Interviewer: The target is a pentapeptide repeat-containing protein from Bacteroidota.

Target sequence: MFSFKFDNCIMDYCTFYGTKLDKTHFIKCSLKEVDFSEANLSSSFFTESDLTGALFSNTNLQKTNFRTATNFAIDPEFNKMKEAKFNSFQLEGLLYKYGLDVE

Starting minibinder sequence: DDKEIIIKGLSASVKIPNDKESNDKAIVKFLDAKEKDGIISINFKLVTKDGNSAKFQITFDLDTKKFEVKEKKKDPDLNATLDVKSIELKD

Modelled complex:
Amino acid sequence: MFSFKFDNCIMDYCTFYGTKLDKTHFIKCSLKEVDFSEANLSSSFFTESDLTGALFSNTNLQKTNFRTATNFAIDPEFNKMKEAKFNSFQLEGLLYKYGLDVE
Amino acid sequence: DDKEIIIKGLSASVKIPNDKESNDKAIVKFLDAKEKDGIISINFKLVTKDGNSAKFQITFDLDTKKFEVKEKKKDPDLNATLDVKSIELKD
């Protein structure tokens, strides 16, 4: 059995729809507009990775580490997020759907 | 049996020279990853809006630690590349 790390990869516009990616590490990756819908990303890492426009819908994000990820927008109501890890200064990516006027 | 495969510097691009609208981007689909007889095979499919596609396979030999990127199938008008800088094995 093996696991994967993707280091310094450019994977913009890729789809991982419905894939098994548990315990997978994305390190310093460009993941712009990637489709992670229906994927299992439990216990995975988005270390220093750019998630601009990446789609998370019905995605297993339990224990997934976003603490150094950037530009994510994730709706907590449509994803499994128990024990997902975030930087406290970047939580507005979980509130994007409410259209808040934040200064 | 907890082996880590580290893929460094993966990049994919697709250009369709005969269609201006489909030149903007293509979908890169991860298909699967399998191990057989000490060879790791990672398969990708690059697909345009028009349904043209190219399949790429990355192979990594667990014994020699060498890798290859092979174009397995490509529609004739599709200009597609998949590059990898290096692959490492960690035990």

Designer: All structures and binding outcomes here are computed predictions, with no measurements behind them.

Interviewer: The first step is K25P, at a binder loop lysine resting against the target's Tyr13. Does the binder attach better?

Designer: No, it is predicted to attach about as before. Proline also meets Tyr13, so that contact apparently doesn't need lysine. The starting design remains the parent, the best design so far.

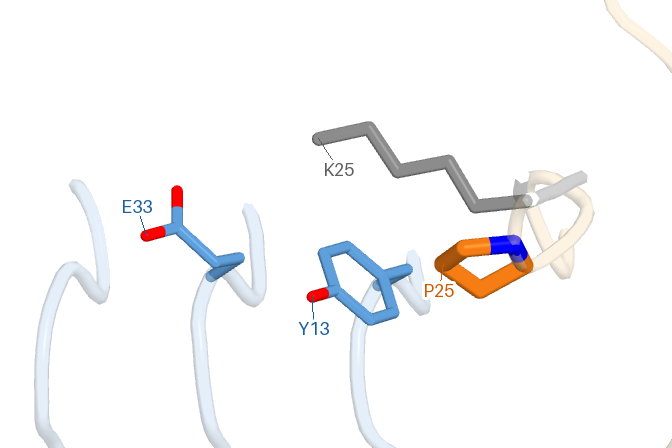
K25P near target Tyr13 and Glu33, with the old side chain gray, the new one orange and target residues blue. Only one of the repeated predictions is pictured each time, with dashes for its possible hydrogen bonds; the text goes by what most predictions agree on, which may be fewer bonds.

Interviewer: In the binder's first strand, Ile5 touches target Phe2 and Phe4 and makes backbone hydrogen bonds with Ser3 and Lys5. Is I5L an improvement?

Designer: No, predicted binding is neither better nor worse. Leucine loses Phe2 but keeps Phe4 and the backbone bonds, which seems sufficient. The parent stays.

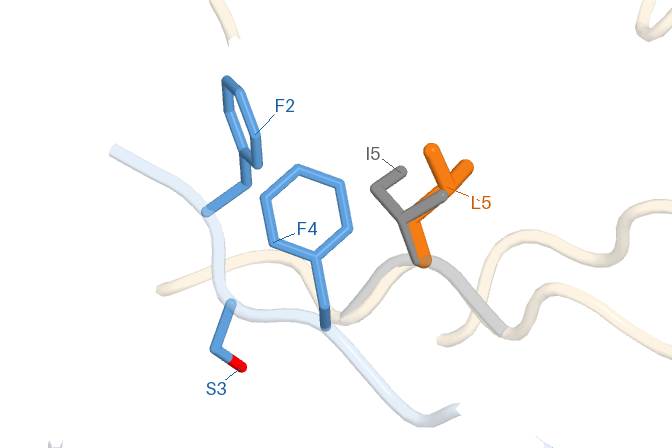
I5L beside target Phe2, Ser3 and Phe4.

Interviewer: Binder Asp2, in a loop, only grazes target Met1. Would D2M leave binding unaffected?

Designer: Yes, essentially unaffected in the prediction, so it isn't kept. Methionine lies against target Met1, Phe2 and Ser3, but contacts between chain ends may be too mobile to add much.

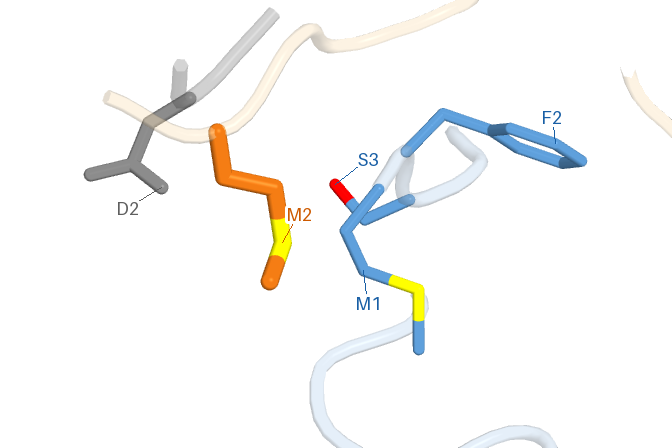
D2M beside target Met1, Phe2 and Ser3.

Interviewer: Binder Glu4, in strand one, forms a salt bridge with target Lys5, while binder Ile27, in strand three, brushes target Tyr13. How does E4I/I27R affect recognition?

Designer: Predicted recognition improves, and this becomes the parent. Ile4 trades the salt bridge for packing against Lys5. Arg27 lies against Tyr13 and hydrogen-bonds to its backbone. Arginine's reach and hydrogen-bond donors may suit that site, but neither mutation is tested alone.

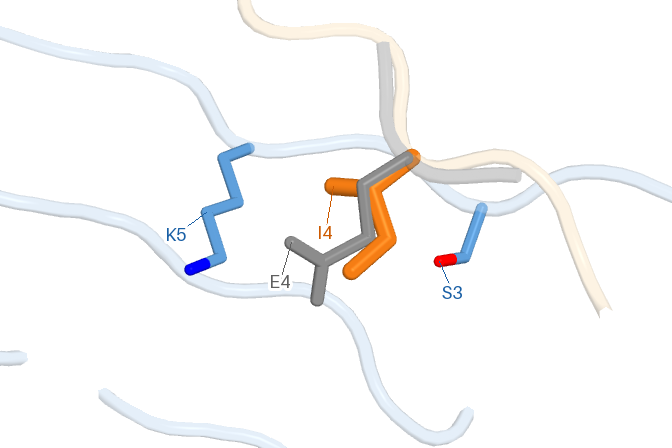
E4I beside target Ser3 and Lys5.

Interviewer: Binder Val6 would replace a first-strand isoleucine touching target Lys5. Binder Met10 would replace a loop leucine that touches target Cys9 and Met11 and pairs backbones with Ile10. Does I6V/L10M weaken binding?

Designer: No, modelled binding looks unaffected. Those contacts persist, and methionine also reaches target Phe6. Both swaps preserve hydrophobic character, which may explain the tolerance. Neither is carried forward here.

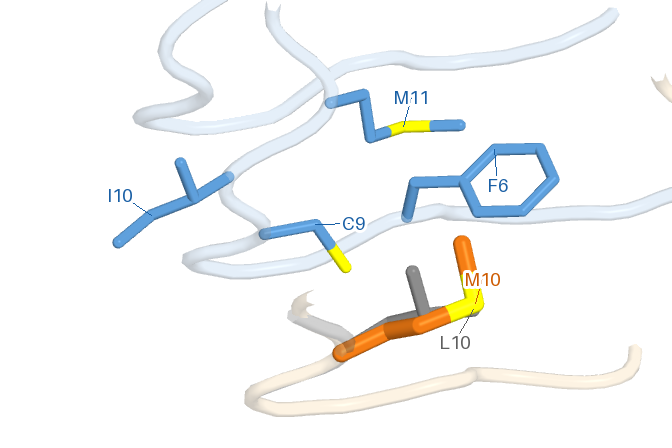
L10M among target Phe6, Cys9, Ile10 and Met11.

Interviewer: D2E/L10I/K25P changes that same leucine and two other binder loop residues: Asp2, grazing target Met1, and Lys25, which has no stable contact in this parent. Would binding suffer?

Designer: Yes, it is expected to suffer, so the parent stays. On the target, Phe2 and Ser3 now meet the glutamate, Tyr13 meets the proline, and Phe6 joins the contacts at binder position 10. These additions don't explain a decline. Possibly isoleucine, which branches right beside the backbone, strains its loop.

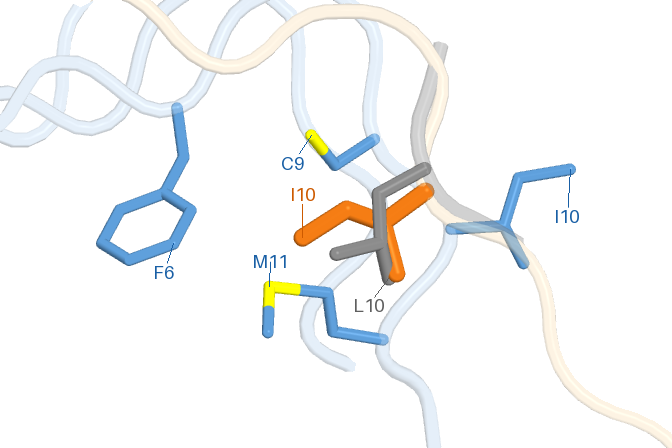
L10I among target Phe6, Cys9, Ile10 and Met11.

Interviewer: K3P/I5L/L10I revisits binder Ile5 and Leu10, with their hydrophobic and backbone contacts. It also changes first-strand Lys3, which touches target Phe2 and pairs with target Ser3. Does the binder attach better?

Designer: No, it is predicted to attach less well, and the parent stands. The backbone bonds survive, while target Phe2 loses binder residues 5 and 33 and gains binder Leu62 and Leu89. L10I again accompanies a decline, but proline could also be responsible.

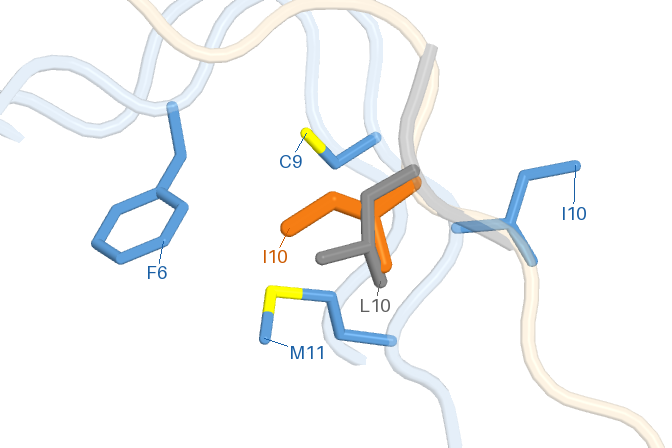
L10I with target Phe6, Cys9, Ile10 and Met11.

Interviewer: Binder Ile4 touches target Lys5. Further along strand one, Ile7 contacts target Phe4 and Phe6 and pairs with Lys5 and Asp7. Binder Phe30, in strand three, contacts target Phe16 and Thr19 and pairs with Thr15. Is I4L/I7P/F30Y an improvement?

Designer: No, it is a large predicted regression and is discarded. The binder cannot be placed reliably, so its new contacts are unknown. Pro7 is a plausible culprit, since proline lacks the amide hydrogen used in strand pairing, but the mutations aren't separated.

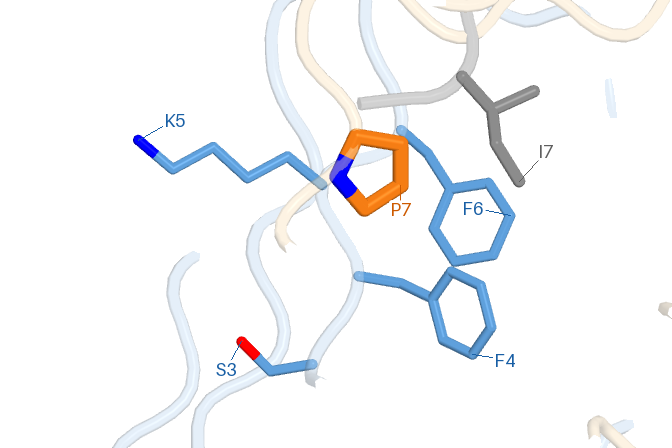
I7P, overlaid on the parent's pose, beside target Ser3, Phe4, Lys5 and Phe6.

Interviewer: I5L now comes alone on this parent, where binder Ile5 still touches target Phe2 and Phe4. Is it true that binding would be unaffected?

Designer: Yes, the prediction is essentially unchanged. Leucine again gives up Phe2 while holding Phe4 and the backbone pairing, suggesting either side chain serves. Isoleucine stays.

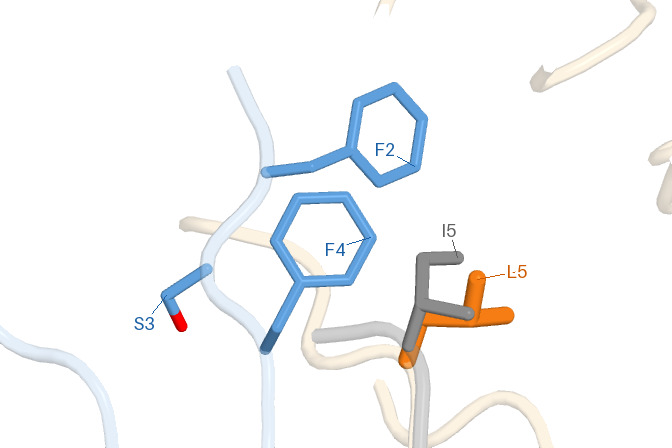
I5L with target Phe2, Ser3 and Phe4.

Interviewer: What does D2I do to recognition, given that binder Asp2 hardly reaches target Met1?

Designer: Computed recognition looks much the same, so the parent is unchanged. Isoleucine finds target Phe2, but extra hydrophobic contact at this tip again seems to matter little.

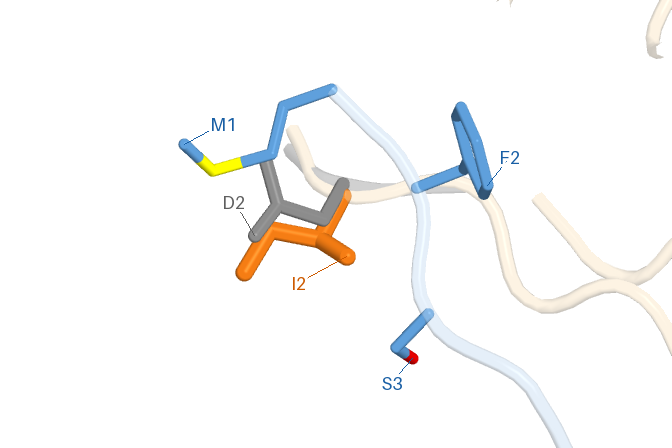
D2I beside target Met1, Phe2 and Ser3.

Interviewer: I5L/I6D/F30W changes the binder residues lying against target Phe2 and Phe4, against Lys5, and against Phe16 and Thr19, respectively. Does it weaken binding?

Designer: No, predicted binding looks unaffected, and the parent stays. The aspartate forms a salt bridge with target Lys5 but sits near the like-charged target Asp7. Tryptophan gains target Phe4 and Phe6 while losing Thr19. Binder residues 5 and 33 leave target Phe2, and binder Ile4 leaves target Lys5. Gains and losses may cancel.

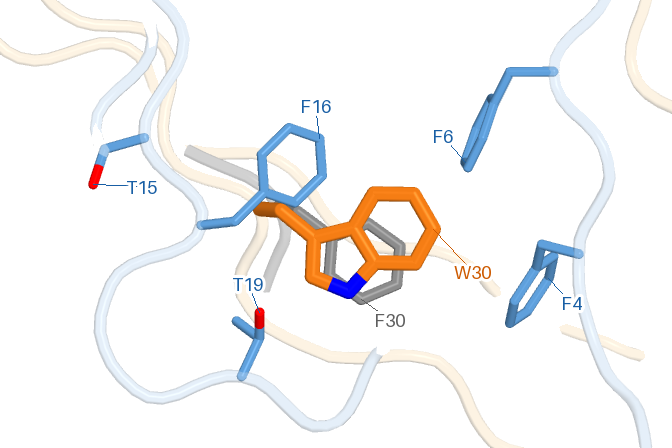
F30W among target Phe4, Phe6, Thr15, Phe16 and Thr19.

Interviewer: Binder Lys3 rests on target Phe2 and pairs with target Ser3. With K3W, would binding suffer?

Designer: No, it is expected to hold steady. Tryptophan keeps both contacts and adds a backbone bond to target Met1. Lysine's long carbon chain may already cover Phe2 adequately, and it stays.

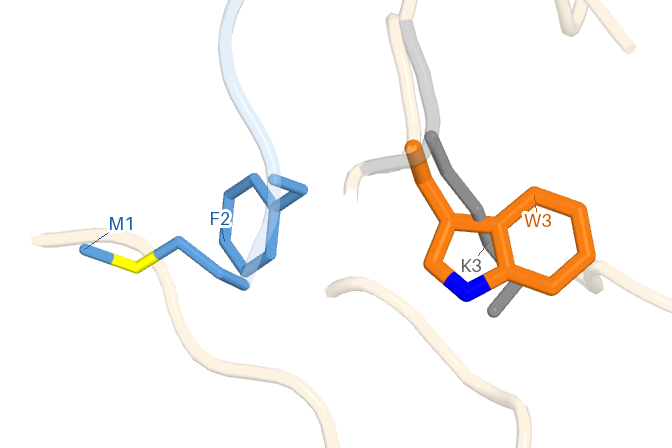
K3W beside target Met1 and Phe2.

Interviewer: D2N/L10V/R27E replaces the aspartate near target Met1, the leucine on target Cys9 and Met11, and the arginine bonded to target Tyr13. Does the binder attach better?

Designer: No, predicted attachment is far poorer, so the parent remains. Asparagine still only skims Met1. Valine keeps Cys9 and its backbone bond but loses Met11, and glutamate leaves Tyr13 for target Thr15. Valine is short and branches beside the backbone, while glutamate cannot donate arginine's hydrogen bond, so either could contribute.

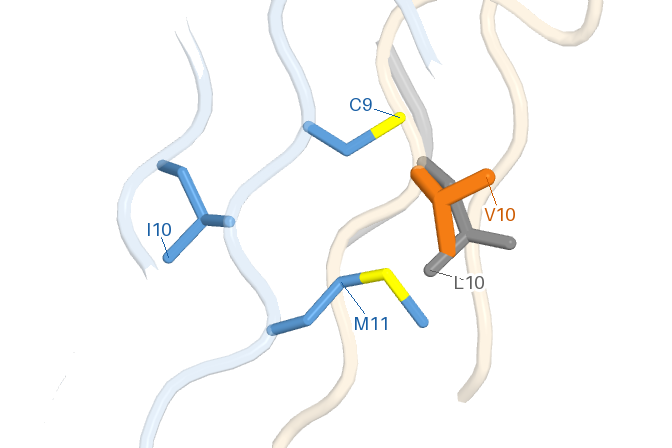
L10V beside target Cys9, Ile10 and Met11.

Interviewer: In the binder's loops, Asp2 and Lys25 make little contact, while Leu10 sits on target Cys9 and Met11. Is D2E/L10M/K25P an improvement?

Designer: No, computed binding is neither better nor worse, and it isn't kept. Glutamate bonds to target Ser3, methionine adds target Phe6, and proline touches target Tyr13. Only position 10 distinguishes this from the poorer D2E/L10I/K25P. Methionine and isoleucine reach the same partners there, so shape, probably that early branch, seems to make the difference.

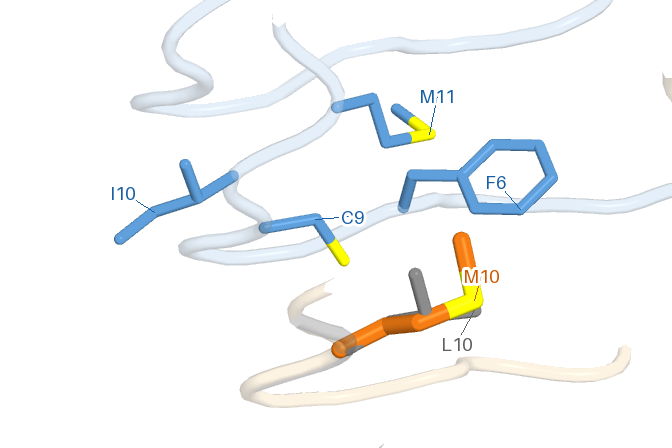
L10M with target Phe6, Cys9, Ile10 and Met11.

Interviewer: Binder Asp2 skims target Met1, and binder Lys3 engages target Phe2 and Ser3. Would D2V/K3M leave binding unaffected?

Designer: No, predicted binding drops sharply, and the parent stays. No trustworthy bound arrangement emerges. Both positions tolerate other hydrophobic residues singly, so the contacts don't explain this result.

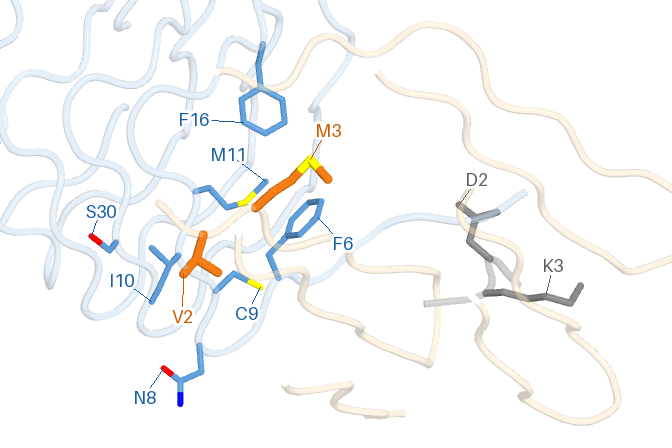
D2V/K3M, overlaid on the parent's pose, with target residues including Phe6, Cys9, Met11 and Phe16.

Interviewer: Binder Ile6 touches target Lys5. The binder's Ala12, in strand two, grazes target Ile10, and its Phe44, in strand four, makes no lasting contact. How does I6V/A12P/F44W affect recognition?

Designer: Modelled recognition improves, and all three mutations enter the parent. Valine and proline keep much the same contacts, while tryptophan reaches target Phe6 and Met11. Its larger ring may bridge a gap to that hydrophobic patch, although proline could also help by stiffening the binder. The credit can't be assigned.

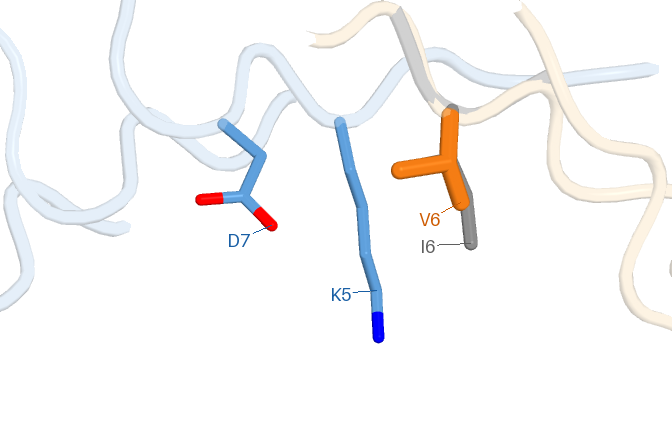
I6V beside target Lys5 and Asp7.

Interviewer: Binder Val28, in strand three, touches target Cys14 and pairs backbones with target Thr15. Does V28Q weaken binding?

Designer: No, it strengthens predicted binding and is kept. Glutamine retains those contacts, hydrogen-bonds to the backbone of target Ile10 and Asp12, touches Met11, and adds backbone pairing with Tyr13. Its amide probably satisfies backbone groups that valine's side chain cannot. Nearby, binder Pro12 and Lys25 settle against target Ile10 and Tyr13, respectively, while binder Leu10 loses target Met11.

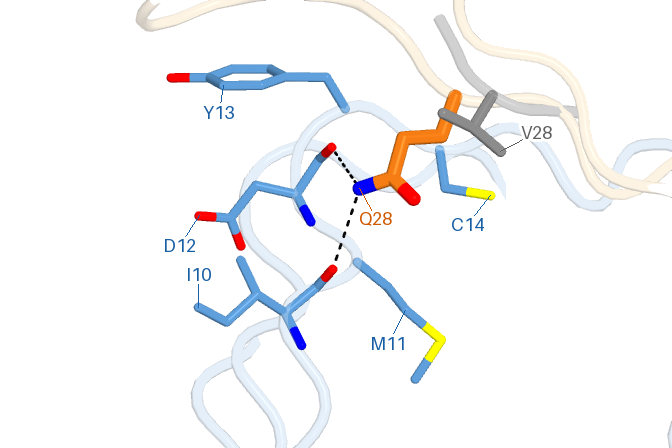
V28Q among target Ile10, Met11, Asp12, Tyr13 and Cys14.

Interviewer: Which design is best overall?

Designer: The one carrying E4I/I6V/A12P/I27R/V28Q/F44W. It is predicted to bind far better than the start, with a confidently modelled interface.

Final sequence: DDKIIVIKGLSPSVKIPNDKESNDKARQKFLDAKEKDGIISINWKLVTKDGNSAKFQITFDLDTKKFEVKEKKKDPDLNATLDVKSIELKD

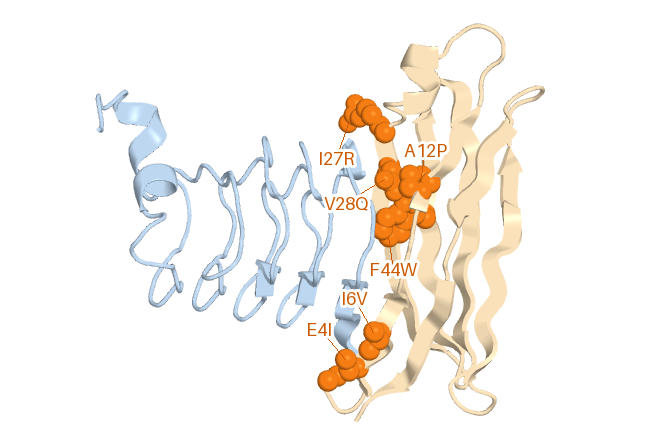
The final complex, with the target pale blue, the binder pale orange and side chains that differ from the start as orange spheres.

Interviewer: What does this target want from a binder?

Designer: The predictions favor backbone pairing along two stretches: binder positions 3, 5, 7, 9 and 10 along target Ser3 to Ile10, and positions 28 and 30 along target Tyr13 to Thr15. Hydrophobic side chains at binder positions 5, 7, 30, 33, 40 and 42 cover the target's phenylalanines.

On the binder, the clearest single preference is glutamine at 28, reaching the target's loop backbone. Arginine at 27 and tryptophan at 44 also belong to favored designs, though each arrives with other mutations. Position 10 suits leucine or methionine.

The predictions argue against isoleucine at 10 and, less certainly because they come in combinations, valine at 10, proline at 3 or 7, glutamate at 27, and the pair D2V/K3M. Simply adding contacts at the binder's N-terminal tip brings no predicted gain.